Nanobody design against a DUF1330 domain-containing protein from Pseudomonadota

Target sequence: MAAFFIVTTTVKDSEAYQTYVQSVGPTLVAFGGKALLRGKAVAALAGTMTHQMVGIIEFPDIDELNAWHASEAYQVLIPLRSRAADMTITSYVVPA

Starting nanobody, numbered sequentially along the chain: DVQLVESGGGLVNPGGSLRLSCAASGRTFSTRVMGWFRQAPGKEREFVVAITRYGRTEDAVSLEGRFTISRDNAKNTVYLQINSLRPEDTAVYYCASRSSAYPDPYRDPDGWDYWGQGTLVTVSS

Computed backbone of the complex, before any changes:
Amino acid sequence: MAAFFIVTTTVKDSEAYQTYVQSVGPTLVAFGGKALLRGKAVAALAGTMTHQMVGIIEFPDIDELNAWHASEAYQVLIPLRSRAADMTITSYVVPA
Amino acid sequence: DVQLVESGGGLVNPGGSLRLSCAASGRTFSTRVMGWFRQAPGKEREFVVAITRYGRTEDAVSLEGRFTISRDNAKNTVYLQINSLRPEDTAVYYCASRSSAYPDPYRDPDGWDYWGQGTLVTVSS
């Protein structure tokens, strides 16, 4: 059953953010992750807009997504992530 | 309920090798992430290595690849091969199990549900 996460982002440090993006990419690929979409916010059509950027990353299933998040390869990047940006990352499964 | 029983610990010379085994009980072994931690006297429990249900392995960077985990789902058994043993590897080694649904970091002991009683490895100095 396919899974994905949605990340919304407000950049705090552009240089650190570029480094984070370059570093996180290989960690996603290692677990079968791939980008579906990237975007910038235009307007809040309903509800509250929290961040200006959005990304959607798909994985083969929730087990691979959770293994990516739990991995040492990703976890060592979290201090850099926190310096670089404010992010909300939420995982989802595609319903049967 | 899952029970984990480690075996294979003992006294070894520096530079030697040792293979630890962890026998698991329970019907869900094949769906779990399995791992090894160790605890030297007076120190906190330290992550060594994990293996996912699909066989992907993750090890602690500081251990320089000297620790290799494998699993045999037919026997409900996890193995830890320890090579090039050093005196600082002396510790009680614990087998651990966690749900593959947990996103928590592998290095965090609080992310692991079930623990064995441990097996002592002593590397002579």

All structures and effects on binding described here were computed, not measured.

Round 1. The substitution R107->T replaced a binder CDR3 arginine that lay against target E72 and formed a salt bridge with it. Under this change, predicted affinity moved downward. The variant could not be placed on the target with confidence. Threonine is short and neutral, so the likely cost was the charge pair with E72. The starting design remained the running best.

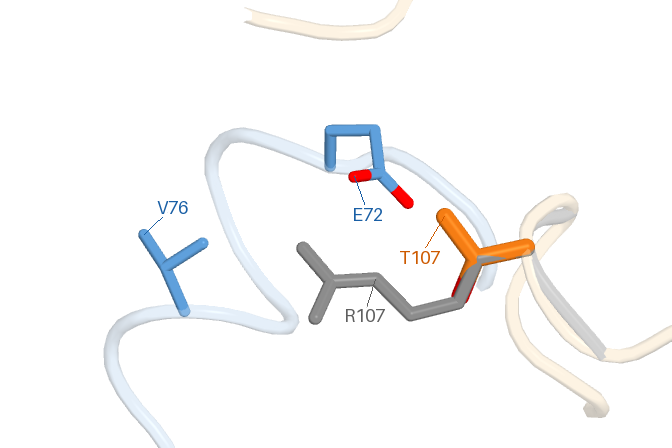
R107->T overlaid on the earlier pose, with the old side chain in gray, the new one in orange, and target E72 and V76 in blue. Each close-up shows one of several predicted models, with close polar atoms joined by dashes; a bond that most other predictions lack is treated as absent in the text.

Round 2. S100->L changed a CDR3 serine that touched target D63 and hydrogen-bonded to it. This variant was predicted to bind more loosely than the running best and was dropped. No reliable complex emerged. Leucine has no hydroxyl to offer, and its greasy bulk was probably a poor neighbour for a carboxylate.

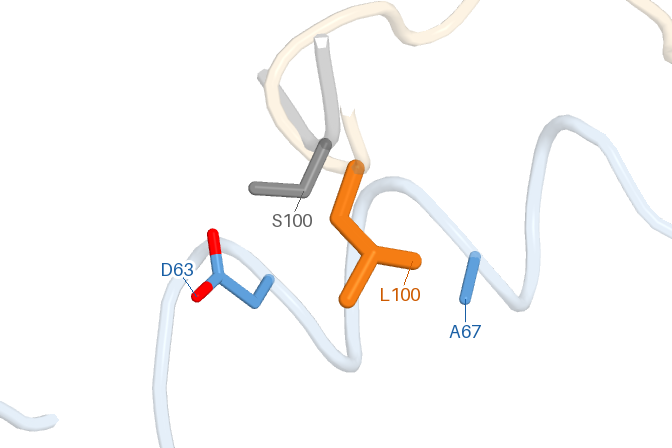
S100->L beside target D63 and A67.

Round 3. Y102->H altered a CDR3 tyrosine that only grazed target N66. Predicted binding after this substitution deteriorated, and the tyrosine stayed. The variant's placement was uncertain. So faint a contact does not explain the loss, though the tyrosine may have helped support the binder's own loop.

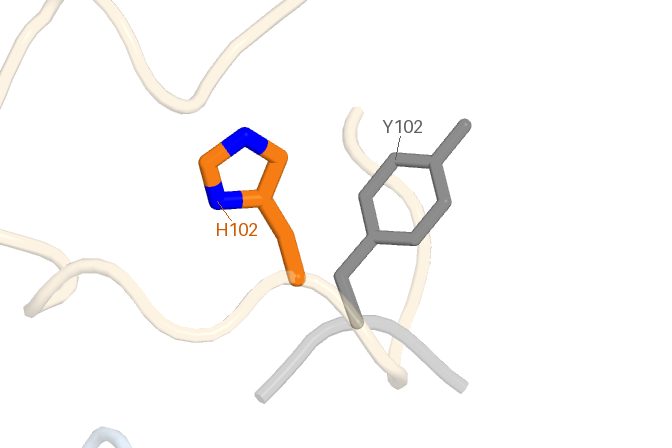
Y102->H, with no target residue close enough to be drawn.

Round 4. P103->R removed a CDR3 proline that rested on target N66 and hydrogen-bonded through its backbone to target H69. The variant was expected to bind worse and was set aside. It had no dependable binding mode. Proline restricts the backbone, so a flexible, charged replacement may have unsettled this stretch of the loop.

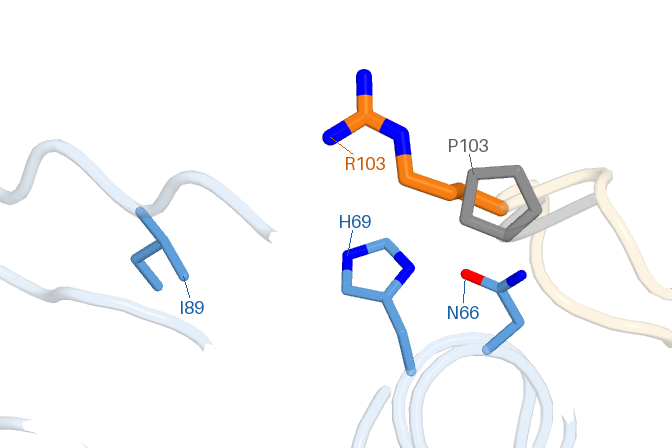
P103->R overlaid on the earlier pose, near target N66, H69 and I89.

Round 5. Y106->F took the hydroxyl off a CDR3 tyrosine that lay over target A70 and S71 and shared a backbone-to-backbone hydrogen bond with A70. Under this substitution, computed affinity moved upward, and the variant became the running best. F106 kept those contacts and also reached target A67. Elsewhere, binder Y54, R56 and E58 gained packing against target D61, E64 and E72, respectively. A nonpolar ring plausibly suited the two helical alanines and let the binder settle closer.

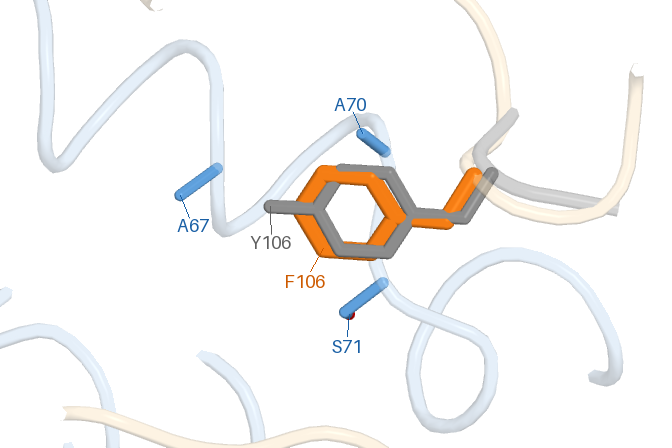
Y106->F with target A67, A70 and S71.

Round 6. Y102->G and P103->Y were made together in CDR3. The tyrosine had brushed target N66, while the proline had pressed against N66 and made the backbone bond to target H69. The pair was predicted to bind far more loosely and was discarded. Its position on the target was unresolved. Adding glycine while removing proline could have made the loop too mobile, but this round could not separate the two effects.

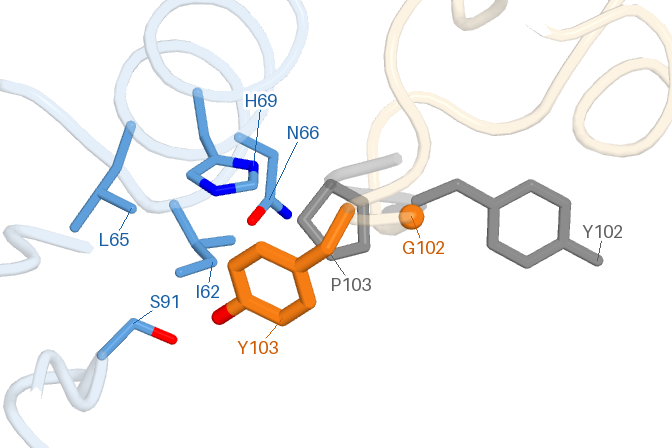
Y102->G and P103->Y overlaid on the earlier pose, near target I62, L65, N66 and H69.

Round 7. R56->V and E58->S both fell in CDR2. R56 had hydrogen-bonded to the backbone of target A30, leaned on target F31 and E64, and formed a salt bridge with E64. E58 had touched target S71 and E72 and hydrogen-bonded to the E72 backbone. Modelled binding deteriorated sharply, so neither change was kept. No trustworthy pose was found. The shorter, neutral side chains probably could not maintain these polar links, although either could have been the main problem.

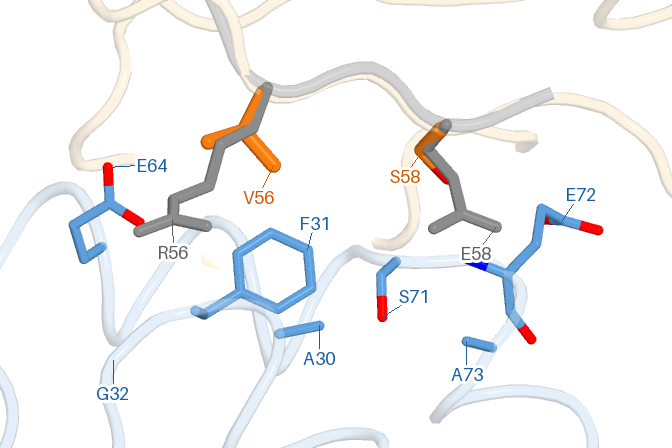
R56->V and E58->S overlaid on the earlier pose, near target A30, F31, E64, S71 and E72.

Round 8. P103->Y was made alone, again replacing the proline that met target N66 and H69. The prediction was much worse binding, and the running best was unchanged. The complex was again uncertain. This substitution was therefore enough for a large loss without the glycine of round 6, perhaps because this version of the binder could not accommodate a big ring in place of proline.

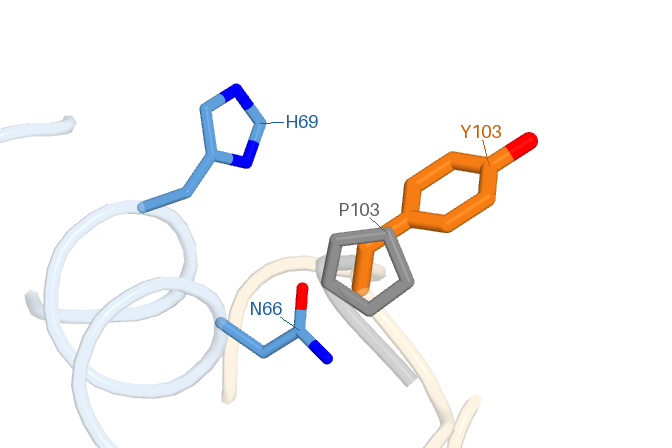
P103->Y overlaid on the earlier pose, with target N66 and H69.

Round 9. E58->D was combined with P103->Y. The CDR2 glutamate had contacted target S71 and E72, bonding to the E72 backbone, and the CDR3 proline had contacted target N66 and H69. Under the two substitutions, predicted affinity moved far upward, and both entered the running best. D58 kept the glutamate's contacts and added a hydrogen bond to the backbone of target A73, while Y103 preserved the proline's contacts.

The shorter aspartate may have presented its carboxylate better to the backbone amides at the start of that target helix. Comparison with round 8 showed that the outcome with Y103 depended on position 58. However, E58->D was never tried alone, so whether the tyrosine helped or was merely tolerated remained open.

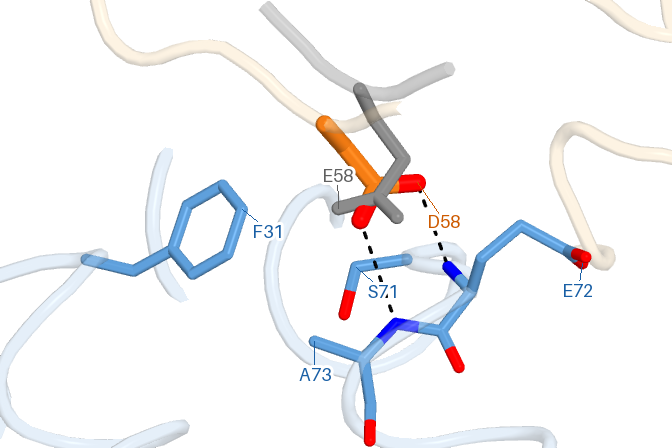
E58->D with target F31, S71, E72 and A73.

Round 10. R56->Y and F106->M changed one residue each in CDR2 and CDR3. The arginine had lain against target A30, F31 and E64, with a hydrogen bond to the A30 backbone and a salt bridge to E64. The phenylalanine had covered target A67, A70 and S71. The variant was predicted to bind much more loosely and was dropped. Y56 touched the same three residues but made neither polar link. M106 kept the alanine contacts and the backbone bond to A70 but lost S71. Either loss could have contributed.

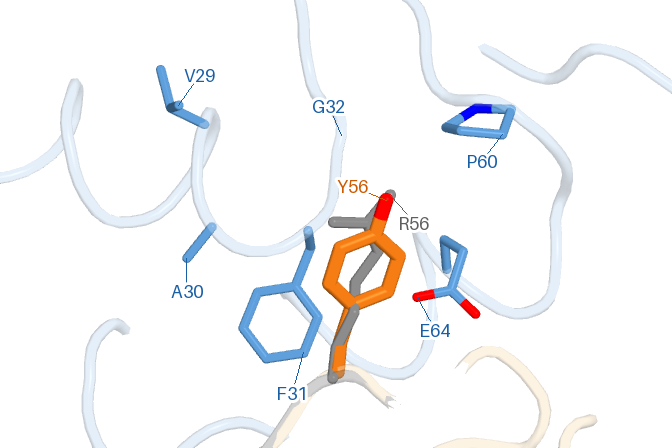
R56->Y with target A30, F31 and E64 among its neighbours.

Round 11. R56->E and R107->L removed the two binder arginines that formed salt bridges with target E64 and E72, respectively. Computed binding deteriorated greatly, and both arginines stayed. The variant could not be positioned reliably. A likely reading is that E56 set an acid beside an acid while L107 left E72 without its positive partner, though their shares of the loss were unknown.

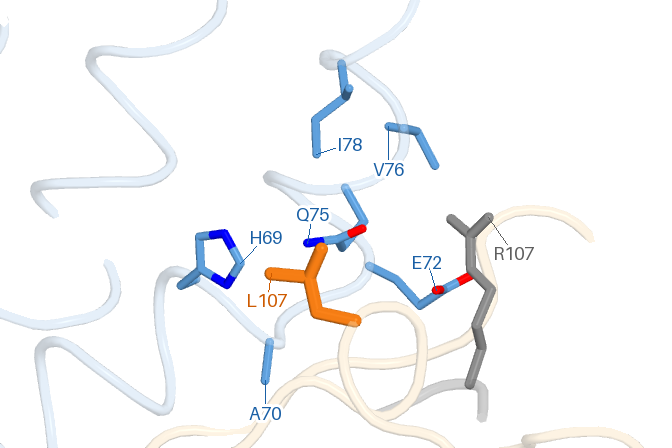
R107->L overlaid on the earlier pose, near target A70, E72, Q75 and V76.

Round 12. Y103->W enlarged the CDR3 ring that sat against target N66, at the position whose backbone bonded to target H69. The tryptophan variant was expected to bind worse and was not kept. It retained both interactions, so the contacts did not explain the decline. The larger ring may simply have fitted less comfortably.

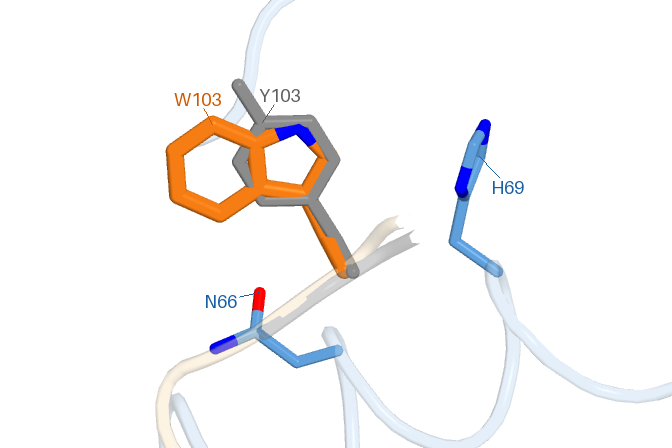
Y103->W with target N66 and H69.

Round 13. T52->L replaced a CDR2 threonine that was only marginally in contact with target F31, E64 and A67. Under this substitution, modelled affinity moved steeply downward, and the threonine stayed. L52 did pack against all three residues, so more contact was no guarantee of a better prediction. The leucine may have crowded a tight space or shielded the charged E64 from water.

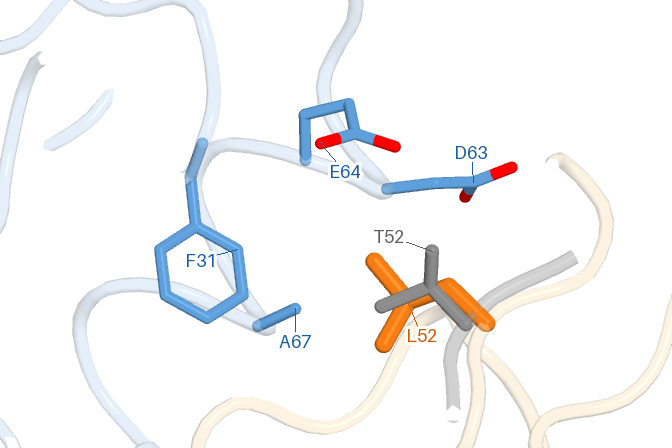
T52->L with target F31, D63, E64 and A67.

Round 14. S100->N and F106->L were paired in CDR3. In the running best, S100 touched target D63 and hydrogen-bonded through its backbone to target N66, while F106 spanned target A67, A70 and S71. The variant was predicted to bind far more loosely and was discarded. No convincing complex was obtained. Asparagine may have been too large at 100, or leucine a poor stand-in for the flat ring at 106, but the pairing left this undecided.

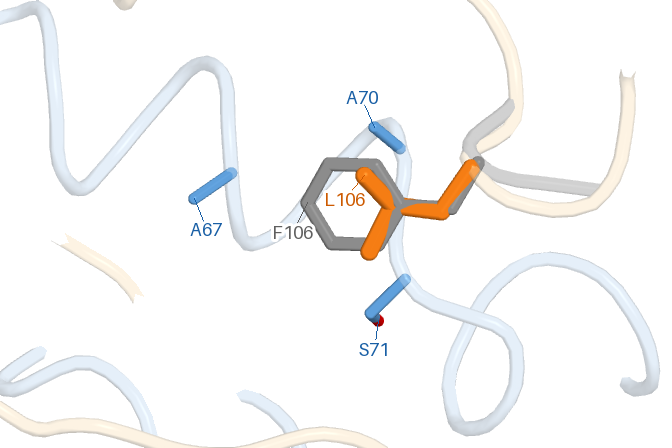
F106->L with target A67, A70 and S71.

Round 15. P105->E replaced a CDR3 proline that rested against target Q75. Predicted binding deteriorated markedly, so the proline was retained. The variant's binding mode was in doubt. Glutamate would free the backbone and bring negative charge toward target E72, and either effect could have been harmful.

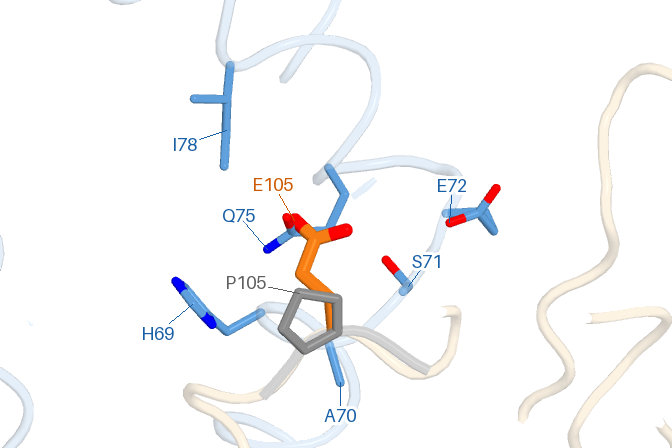
P105->E overlaid on the earlier pose, near target A70, E72 and Q75.

Round 16. D104->A and F106->Y both changed CDR3. The aspartate had only skimmed target A70, and the phenylalanine had lain across target A67, A70 and S71. The variant was expected to bind about the same, and the running best stood. A104 was just as peripheral. Y106 kept its contacts with A70 and S71, including the backbone bond, but lost A67. The phenylalanine's advantage from round 5 may have been smaller in this setting, or the alanine may have offset its loss.

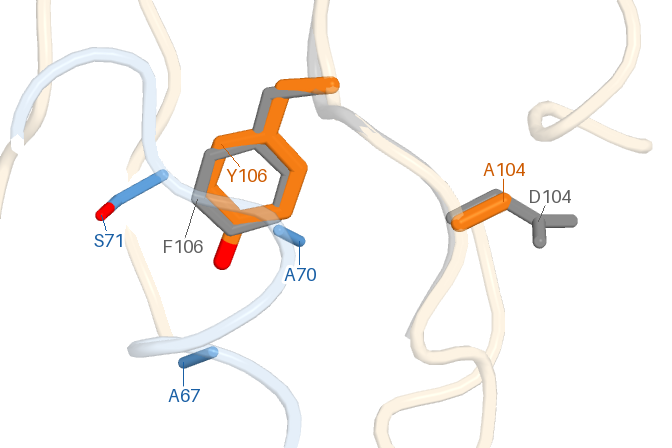
D104->A and F106->Y with target A67, A70 and S71.

Round 17. R56->M replaced the CDR2 arginine that engaged target A30, F31 and E64, this time with no accompanying change. Under this substitution, computed affinity moved downward, and the arginine stayed. M56 touched only F31, having lost both the hydrogen bond to A30 and the salt bridge to E64. Methionine is long and flexible too, so the arginine's charged, hydrogen-bonding tip was probably what mattered.

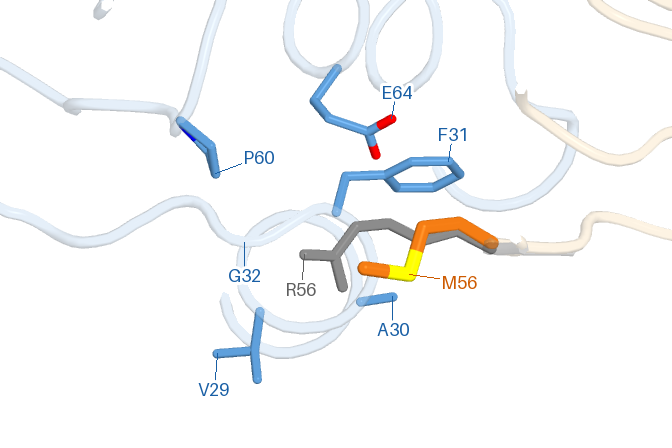
R56->M with target A30, F31 and E64 among its neighbours.

Round 18. Y102->L and R107->F changed the CDR3 tyrosine at the fringe of target N66 and the arginine paired with target E72. The variant was predicted to bind much more loosely and was dropped. L102 remained marginal to the interface. F107 lay against E72 and target Q75 but could form no salt bridge, and binder framework residue F47 lost its contact with E72. The missing charge pair fitted round 1, although round 3 suggested that replacing Y102 could also have been costly.

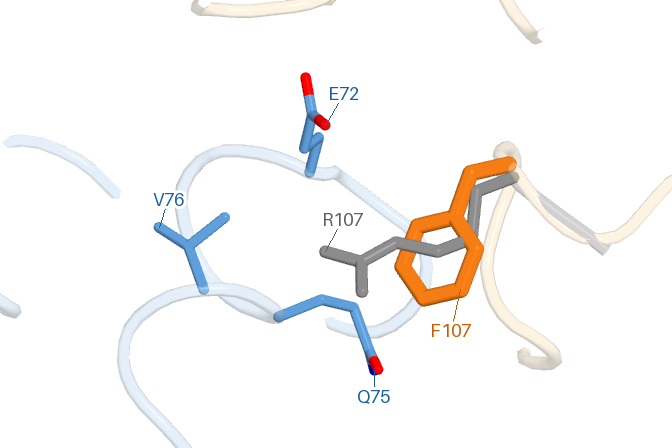
R107->F with target E72, Q75 and V76.

The best design overall was that of round 9, which carried E58->D, P103->Y and Y106->F and was predicted to bind far better than the start, with a confidently modelled interface.

Final sequence: DVQLVESGGGLVNPGGSLRLSCAASGRTFSTRVMGWFRQAPGKEREFVVAITRYGRTDDAVSLEGRFTISRDNAKNTVYLQINSLRPEDTAVYYCASRSSAYYDPFRDPDGWDYWGQGTLVTVSS

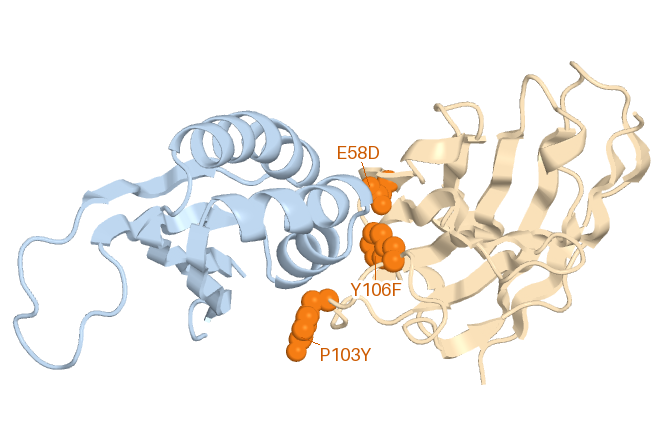
The final complex, with the target in pale blue, the binder in pale orange, and side chains that differ from the start as orange spheres.

The predictions favored a binder that met this acidic, largely helical surface with positive charge. Binder R56 paired with target E64 and bonded to the A30 backbone, and binder R107 paired with target E72. Every variant lacking either arginine fared worse. Binder R53 also paired with target D63, Y54 bonded to target D61, and F47 touched target E72, but these positions were never varied.

The predictions also favored aspartate at binder position 58, facing the backbone of target E72 and A73, together with tyrosine at 103 against target N66. Position 106 suited an aromatic ring over target A67, A70 and S71, with phenylalanine preferred in the only direct comparison. Backbone hydrogen bonds from binder positions 100, 101, 103 and 106 tied CDR3 to target N66, H69 and A70. The small T52 and S100, along with Y102 and P105, were best left in place.

The changes to avoid, on these predictions, were removing the arginines' charge, putting leucine at 52 or 100, placing an acid at 105, enlarging 103 to tryptophan, and replacing P103 while position 58 was still glutamate.